Student: The target is a poxvirus ankyrin repeat protein, or possibly one domain of it: MTRIKNKCDNEIFRLNAIKLNDGYTADIFLYCRDTDLLARFVNNKNMLDIHKRFNIYRSSIEKSIDIGRERMRVLDAAMKSIDDIDFFRYLPHHVKYFILSNLDNDKLEKISK

The starting binder is an antibody Fv: VH: EVQLVESGGGLVQPGKSLKLSCEASGFTFSSNNMHWVRQAPGRGLESVAYISRKGKLTKYADAVKGRFTVSRDNAKNLLFLQMNILKSEDTAMYYCARGTYAYDYWGQGTMVTVSS VL: DIQMTQSPSSLPASLGDRVTINCQASQDIKFFLNWYQQKPGKAPKLLIYYADALADGVPSRFSGSGSGRDSSFTISSLESEDIGSYYCQQSYDYPFTFGPGTKLEIK

Predicted starting complex, target first:
Amino acid sequence: MTRIKNKCDNEIFRLNAIKLNDGYTADIFLYCRDTDLLARFVNNKNMLDIHKRFNIYRSSIEKSIDIGRERMRVLDAAMKSIDDIDFFRYLPHHVKYFILSNLDNDKLEKISK
Amino acid sequence: EVQLVESGGGLVQPGKSLKLSCEASGFTFSSNNMHWVRQAPGRGLESVAYISRKGKLTKYADAVKGRFTVSRDNAKNLLFLQMNILKSEDTAMYYCARGTYAYDYWGQGTMVTVSS
Amino acid sequence: DIQMTQSPSSLPASLGDRVTINCQASQDIKFFLNWYQQKPGKAPKLLIYYADALADGVPSRFSGSGSGRDSSFTISSLESEDIGSYYCQQSYDYPFTFGPGTKLEIK
């Protein structure tokens, strides 16, 4: 129990030490449920091959990376499409991004079609 | 093997017109938003025109608004820039670029020189 | 239009140096900022998007940071192929304006 807990705590500590920007560390790929946040940082320099540096949490980190990549893919596809949709196309670019980020992946895929 | 190849540049007198072309290959052109970007000799980069993947939205820099028209032919994988009422300050290398939030692939450019 | 500035305008550096280039916007642009490299006689190449995301195939020695009005770009250890000009660009609203560029030279 204590030895396993210490190894888990060590990996969490190492994730917390990996800064993504001023407000976030790589531990979001372990606990965060906000798929937009995962998508926002999945291509950050400090995420490169990050899962290979962990054992206990490797598969959980890989799963969160895959979730973030899928979210990024569907957001990018929707951003490509939104400028051809009459109702939204004249909004500023950043406004379109934040509107789309409030939609789940299924709705984003419908917009992309 | 994404390729963007610009053509149609050259020497032209002020007040005249010129039409640039960009031929795309190695990706699905009709699924991508496209841009024209220019760079005057020894100067920085300037976004000139934007066209959405189906062509329903176009945007222009203020300096070219009303004079330049961007269009696309998705069946032929072609992007165009019609440049009317050319001015000496339009002298630049003109690039076509792919992207929505960032210009992730650029052609090598075609040079436009506007001079008497 | 959103005005973008860069500093320094010219940056002589030695191989292996840590290099930092700064970029400022005339308003809050959140994380909607890109960095491009332009080698002499070549088209620009995207390095960084969304302030700190690495573009495909870009070496990890390149990084970006910042949000709001102030952003920076860093090369952790300068290599000879990094010679060229570097441009920031906002993608917050059209036109997507560029900074004036920073010329990076090996001294």

How does it sit?

Tutor: All structures and binding changes here are computed, not measured. Numbering runs sequentially along each chain, and residues without a heavy-chain or light-chain label are the target's. Heavy-chain CDR-H2 gathers around Asp83 and Asp84. Light-chain CDR-L1 lies against Tyr97 and Phe98, CDR-L2 reaches Arg40 and Asn43, and CDR-L3 meets Pro92, His93 and His94. This design is our first incumbent, the one each candidate must beat.

Student: Heavy-chain Ser52 touches Asp83 and hydrogen-bonds to Asp84. If we swap serine 52 to aspartate, does the binder hold on any differently?

Tutor: Yes, its predicted hold is far weaker. The new carboxylate sits close to both aspartates, and charge repulsion is the likely cause. Heavy-chain Arg53 and Lys54 gain salt bridges to Asp84, but backbone hydrogen bonds to that residue are lost.

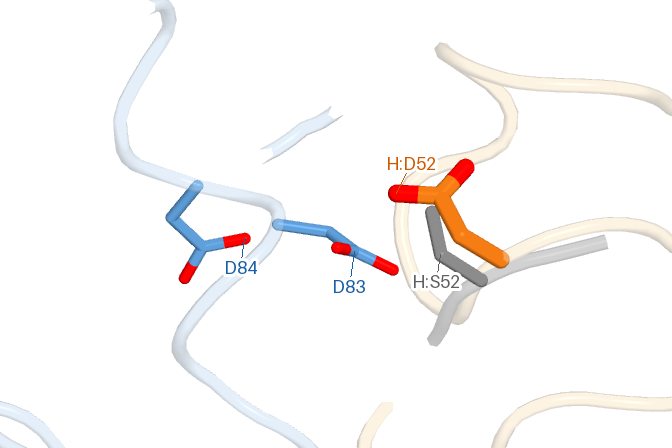
Heavy-chain serine 52 to aspartate beside Asp83 and Asp84, with the old side chain gray, the new one orange and target residues blue. Each close-up shows one of several predicted models, with close polar atoms joined by dashes; the description keeps to bonds found in a majority of the models.

Student: In CDR-L1, light-chain Phe31 rests against Arg40, Tyr97 and Phe98. If I introduce phenylalanine 31 to tyrosine, does binding go down?

Tutor: Yes, predicted binding drops. Tyrosine keeps only Arg40, and light-chain Lys30 and Phe32 lose Phe98 too. The added hydroxyl may be hard to accommodate in this aromatic cluster.

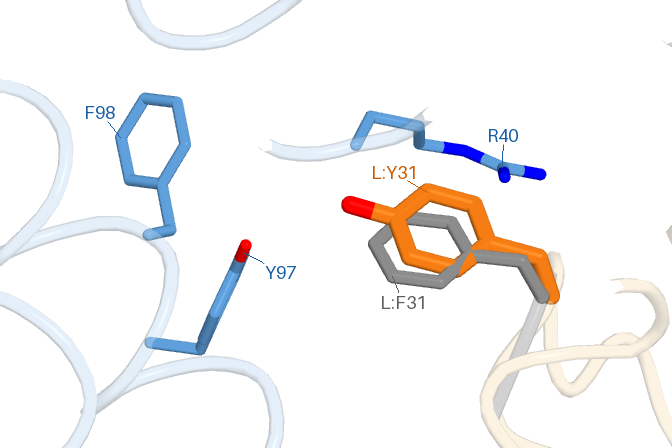
Light-chain phenylalanine 31 to tyrosine, with Arg40, Tyr97 and Phe98.

Student: Heavy-chain Leu57, in CDR-H2, lies against Asp83 and Arg89. Would you expect leucine 57 to glutamine to destabilise the complex?

Tutor: No, stability likely stays the same. Glutamine keeps both contacts and hydrogen-bonds to those residues' backbones, perhaps only repaying the cost of taking its amide out of water.

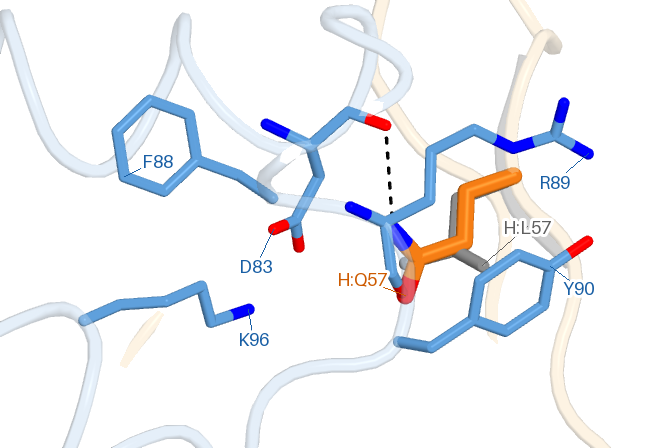
Heavy-chain leucine 57 to glutamine, with Asp83, Arg89 and Tyr90.

Student: Is the binder improved by heavy-chain leucine 57 to arginine, at that same spot?

Tutor: It appears not; predicted binding worsens. Arginine retains the contacts, reaches Tyr90 and bonds to Arg89's backbone, but heavy-chain Asn33 loses its hydrogen bond to Lys80. A positive charge near Arg89 may be unwelcome, though the contacts don't settle it.

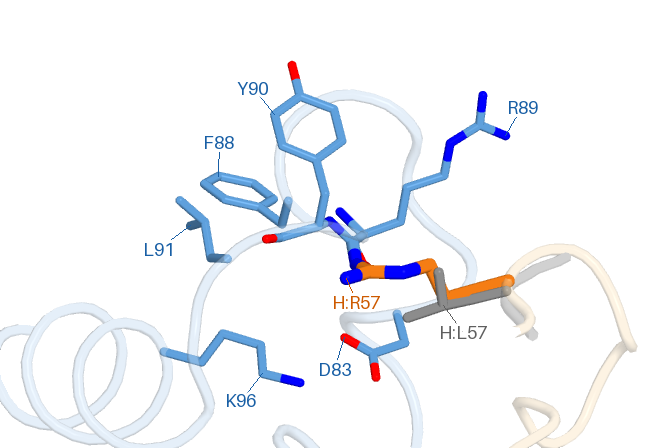
Heavy-chain leucine 57 to arginine, with Asp83, Arg89 and Tyr90.

Student: Heavy-chain Arg53 hydrogen-bonds to Ser81 and the backbone of Ser112. Would arginine 53 to threonine bind any differently from the incumbent?

Tutor: No, essentially no differently in the prediction. Threonine gives up both serines and bonds to Asp84 through its backbone and side chain, apparently an even trade.

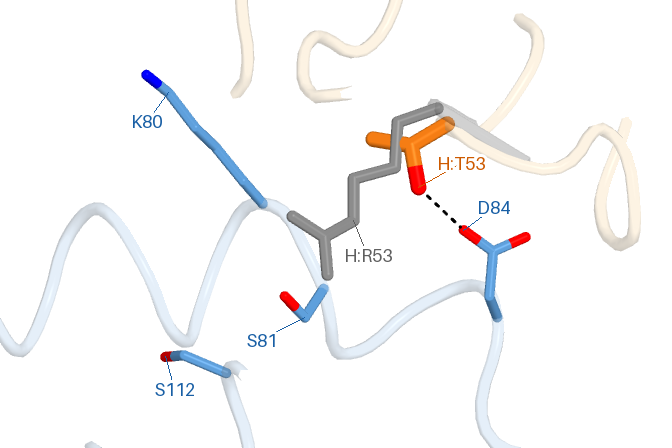
Heavy-chain arginine 53 to threonine, with Ser81, Asp84 and Ser112.

Student: In CDR-H1, heavy-chain Asn33 hydrogen-bonds to Lys80's backbone. Does swapping asparagine 33 to histidine change the hold?

Tutor: Yes, the modelled hold weakens. Histidine keeps that bond and presses against Lys80 and Asp83, while heavy-chain Arg53 gains a salt bridge to Asp84. These gains don't explain the decline; possibly the rigid ring fits awkwardly.

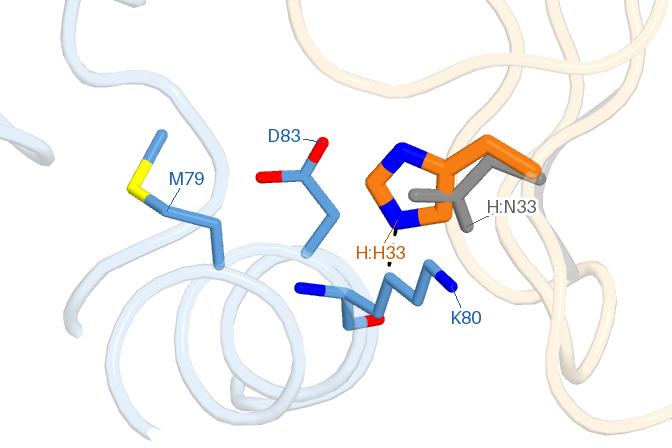
Heavy-chain asparagine 33 to histidine, with Met79, Lys80 and Asp83.

Student: Heavy-chain Tyr101, in CDR-H3, only grazes Asp76 and His93. If I introduce tyrosine 101 to valine, does binding fall?

Tutor: No, it is predicted to hold steady. Valine just brushes His93, and light-chain Asp93 gains a bond to that histidine's backbone. The tyrosine ring seems to contribute little.

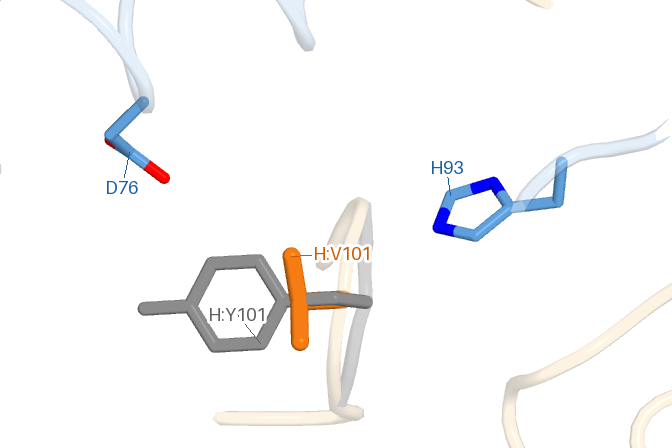
Heavy-chain tyrosine 101 to valine, with Asp76 and His93.

Student: Back to heavy-chain Leu57, against Asp83 and Arg89. Would you expect leucine 57 to tyrosine to destabilise the complex?

Tutor: No, the complex is likely about as stable. Tyrosine keeps both neighbours and adds Tyr90, so there seems to be room for bulk but no reward for it.

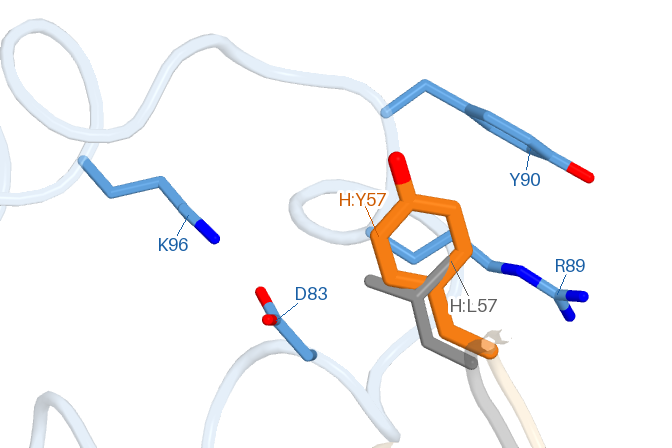
Heavy-chain leucine 57 to tyrosine, with Asp83, Arg89 and Tyr90.

Student: Light-chain Phe31 touches Arg40 as well as Tyr97 and Phe98. Is the binder improved by phenylalanine 31 to glutamate?

Tutor: It appears not; computed binding worsens. Glutamate forms a salt bridge with Arg40 but leaves both aromatic rings, and its light-chain neighbours again lose Phe98. Neither the charge pair nor new packing elsewhere seems to replace the cluster.

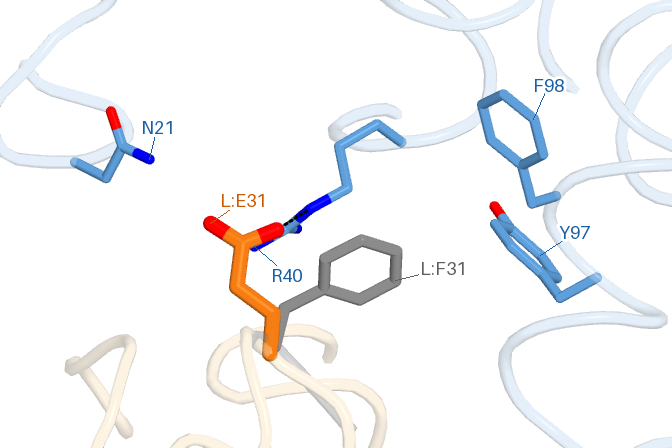
Light-chain phenylalanine 31 to glutamate, with Arg40, Tyr97 and Phe98.

Student: Heavy-chain Lys56 touches Asp84 and bonds to it through its own backbone. Would lysine 56 to arginine bind any differently?

Tutor: No, the prediction is essentially unchanged. Arginine keeps that bond and adds others, including a salt bridge to Asp86, but it also approaches the positive Arg89. Attraction and repulsion may cancel.

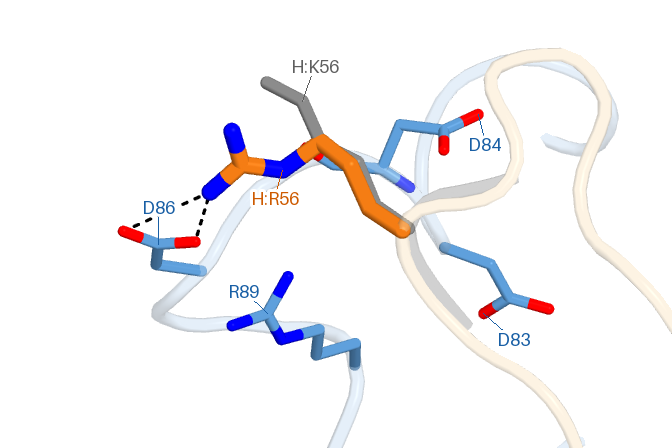
Heavy-chain lysine 56 to arginine, with Asp84, Asp86 and Arg89.

Student: If we swap light-chain phenylalanine 31 to leucine, facing Arg40, Tyr97 and Phe98, does the binder hold on differently?

Tutor: Yes, it is predicted to hold less well. Leucine touches only Arg40, and light-chain Lys30 and Phe32 again lose Phe98. Tyrosine, glutamate and leucine share this pattern, suggesting that the site needs a plain phenyl ring and that hydrophobicity alone is insufficient.

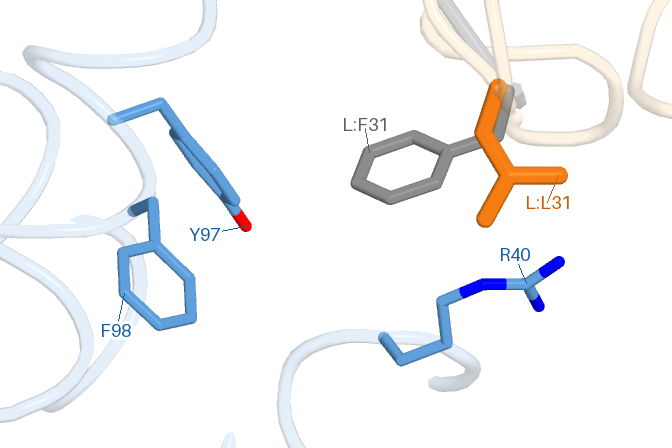
Light-chain phenylalanine 31 to leucine, with Arg40, Tyr97 and Phe98.

Student: Heavy-chain Tyr101 still skims Asp76 and His93. If I introduce tyrosine 101 to serine, does binding go down?

Tutor: No, predicted binding goes up, and this candidate becomes the incumbent. Serine hydrogen-bonds to His93. Since valine changes nothing, the gain probably comes from a hydroxyl at the right distance, beyond simply removing bulk.

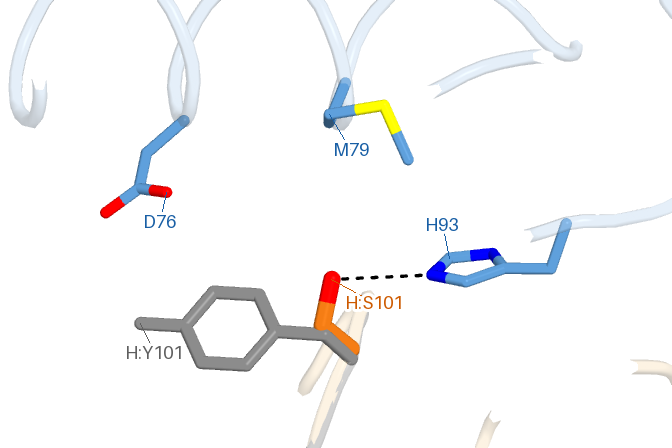
Heavy-chain tyrosine 101 to serine, with Asp76, Met79 and His93.

Student: With that serine carried forward, light-chain Phe32 nestles against His94, Tyr97 and Phe98. Would you expect phenylalanine 32 to leucine to destabilise the complex?

Tutor: Yes, it is likely destabilised. Leucine keeps only His94, presumably lacking the broad, flat face needed to span the neighbouring rings.

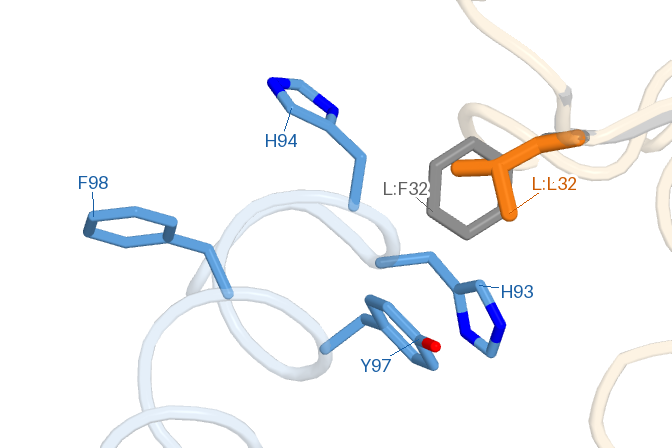
Light-chain phenylalanine 32 to leucine, with His94, Tyr97 and Phe98.

Student: Heavy-chain Asn33 still bonds to Lys80's backbone. Is the binder improved by asparagine 33 to glutamine?

Tutor: It appears not; predicted binding is unchanged. The longer amide bonds to Met79's backbone and touches Lys80, which heavy-chain Asn32 now hydrogen-bonds. A flexible amide may adapt where histidine cannot.

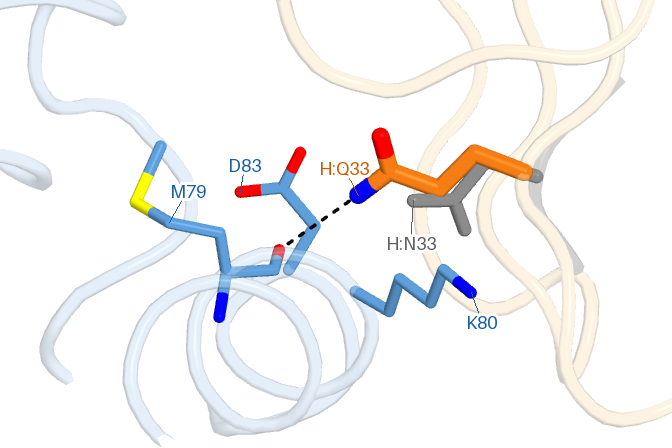
Heavy-chain asparagine 33 to glutamine, with Met79, Lys80 and Asp83.

Student: In the incumbent, heavy-chain Leu57 meets Asp83, Arg89 and Tyr90. Would leucine 57 to serine bind any differently?

Tutor: No, modelled binding is about the same. Serine loses Tyr90 but keeps the others. Size seems unimportant here; of the substitutions tried, only the charged one hurts.

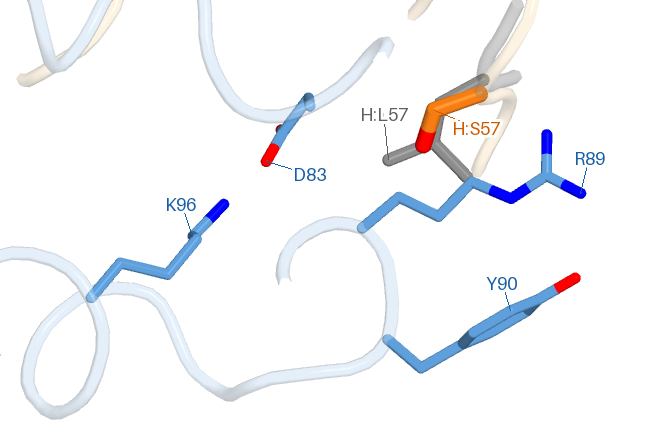
Heavy-chain leucine 57 to serine, with Asp83, Arg89 and Tyr90.

Student: Heavy-chain Lys54 lies against Asp84 and offers it a backbone hydrogen bond. Does swapping lysine 54 to arginine change the hold?

Tutor: Not really; the predicted hold is as before. Arginine keeps the charge and the contacts, and the backbone bond probably depends little on the side chain.

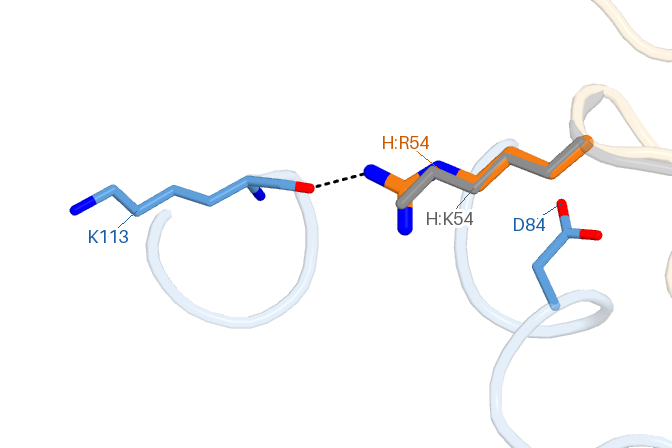
Heavy-chain lysine 54 to arginine, with Asp84 and Lys113.

Student: Light-chain Lys30 leans on Phe98. If I introduce lysine 30 to serine, does binding drop?

Tutor: No, it holds steady in the prediction. Serine hardly reaches Phe98, suggesting that this contact matters less than those of the adjacent phenylalanines.

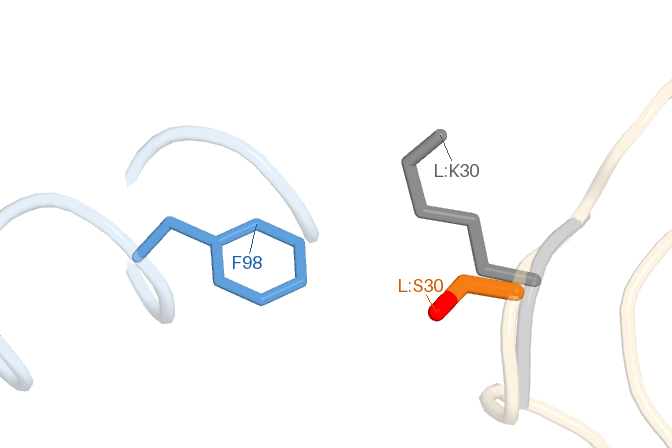
Light-chain lysine 30 to serine, with Phe98.

Student: In CDR-L2, light-chain Asp52 forms a salt bridge with Arg40. Would you expect aspartate 52 to serine to destabilise the complex?

Tutor: No, the complex is likely stabilised, making this the incumbent. The salt bridge goes, as does light-chain Tyr50's backbone bond to Arg40. Serine instead touches Asn21 and hydrogen-bonds to Asn44, while light-chain framework residues Gly66 and Ser67 bond to Asn21 and Asp22. A small, neutral side chain plausibly lets this edge settle against the target's loops.

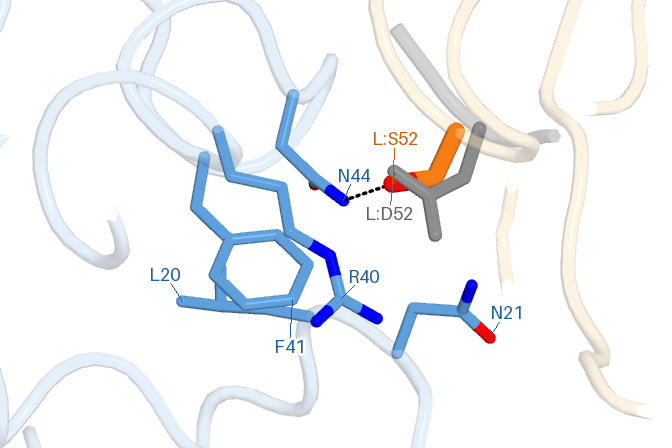
Light-chain aspartate 52 to serine, with Asn21, Arg40 and Asn44.

Student: Which design is best overall?

Tutor: The one carrying heavy-chain tyrosine 101 to serine and light-chain aspartate 52 to serine. Its modelled interface is confident, and it is predicted to bind far better than the start: VH: EVQLVESGGGLVQPGKSLKLSCEASGFTFSSNNMHWVRQAPGRGLESVAYISRKGKLTKYADAVKGRFTVSRDNAKNLLFLQMNILKSEDTAMYYCARGTSAYDYWGQGTMVTVSS VL: DIQMTQSPSSLPASLGDRVTINCQASQDIKFFLNWYQQKPGKAPKLLIYYASALADGVPSRFSGSGSGRDSSFTISSLESEDIGSYYCQQSYDYPFTFGPGTKLEIK

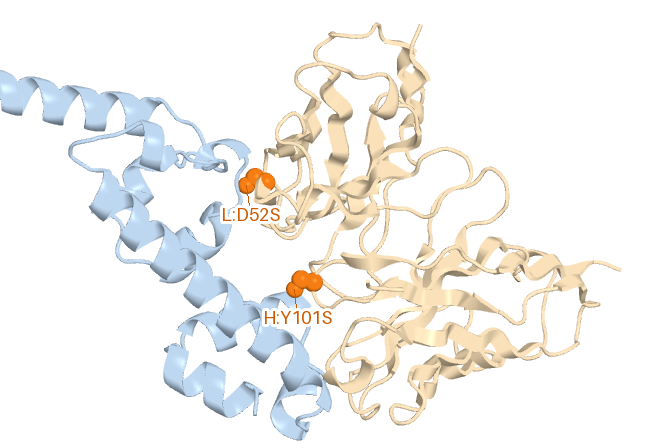
The whole final complex, target pale blue and binder pale orange, with side chains that differ from the start as orange spheres.

Student: So what does this target want from a binder?

Tutor: The predictions favor phenylalanines at light-chain 31 and 32, against Tyr97 and Phe98. At Asp83 and Asp84, they favor keeping heavy-chain Ser52 and the surrounding CDR-H2 hydrogen bonds. They prefer small hydroxyl side chains at heavy-chain 101, for His93, and light-chain 52, for Asn21 and Asn44, and accept either amide at heavy-chain 33. Light-chain Tyr92 also bonds to His94, though its importance is untested.

There is latitude at heavy-chain 53, 54 and 56 and light-chain 30, and for neutral residues at heavy-chain 57. The predictions argue most strongly against a negative charge at heavy-chain 52, and also against histidine at heavy-chain 33, arginine at heavy-chain 57, and giving up aromatic packing for a salt bridge to Arg40.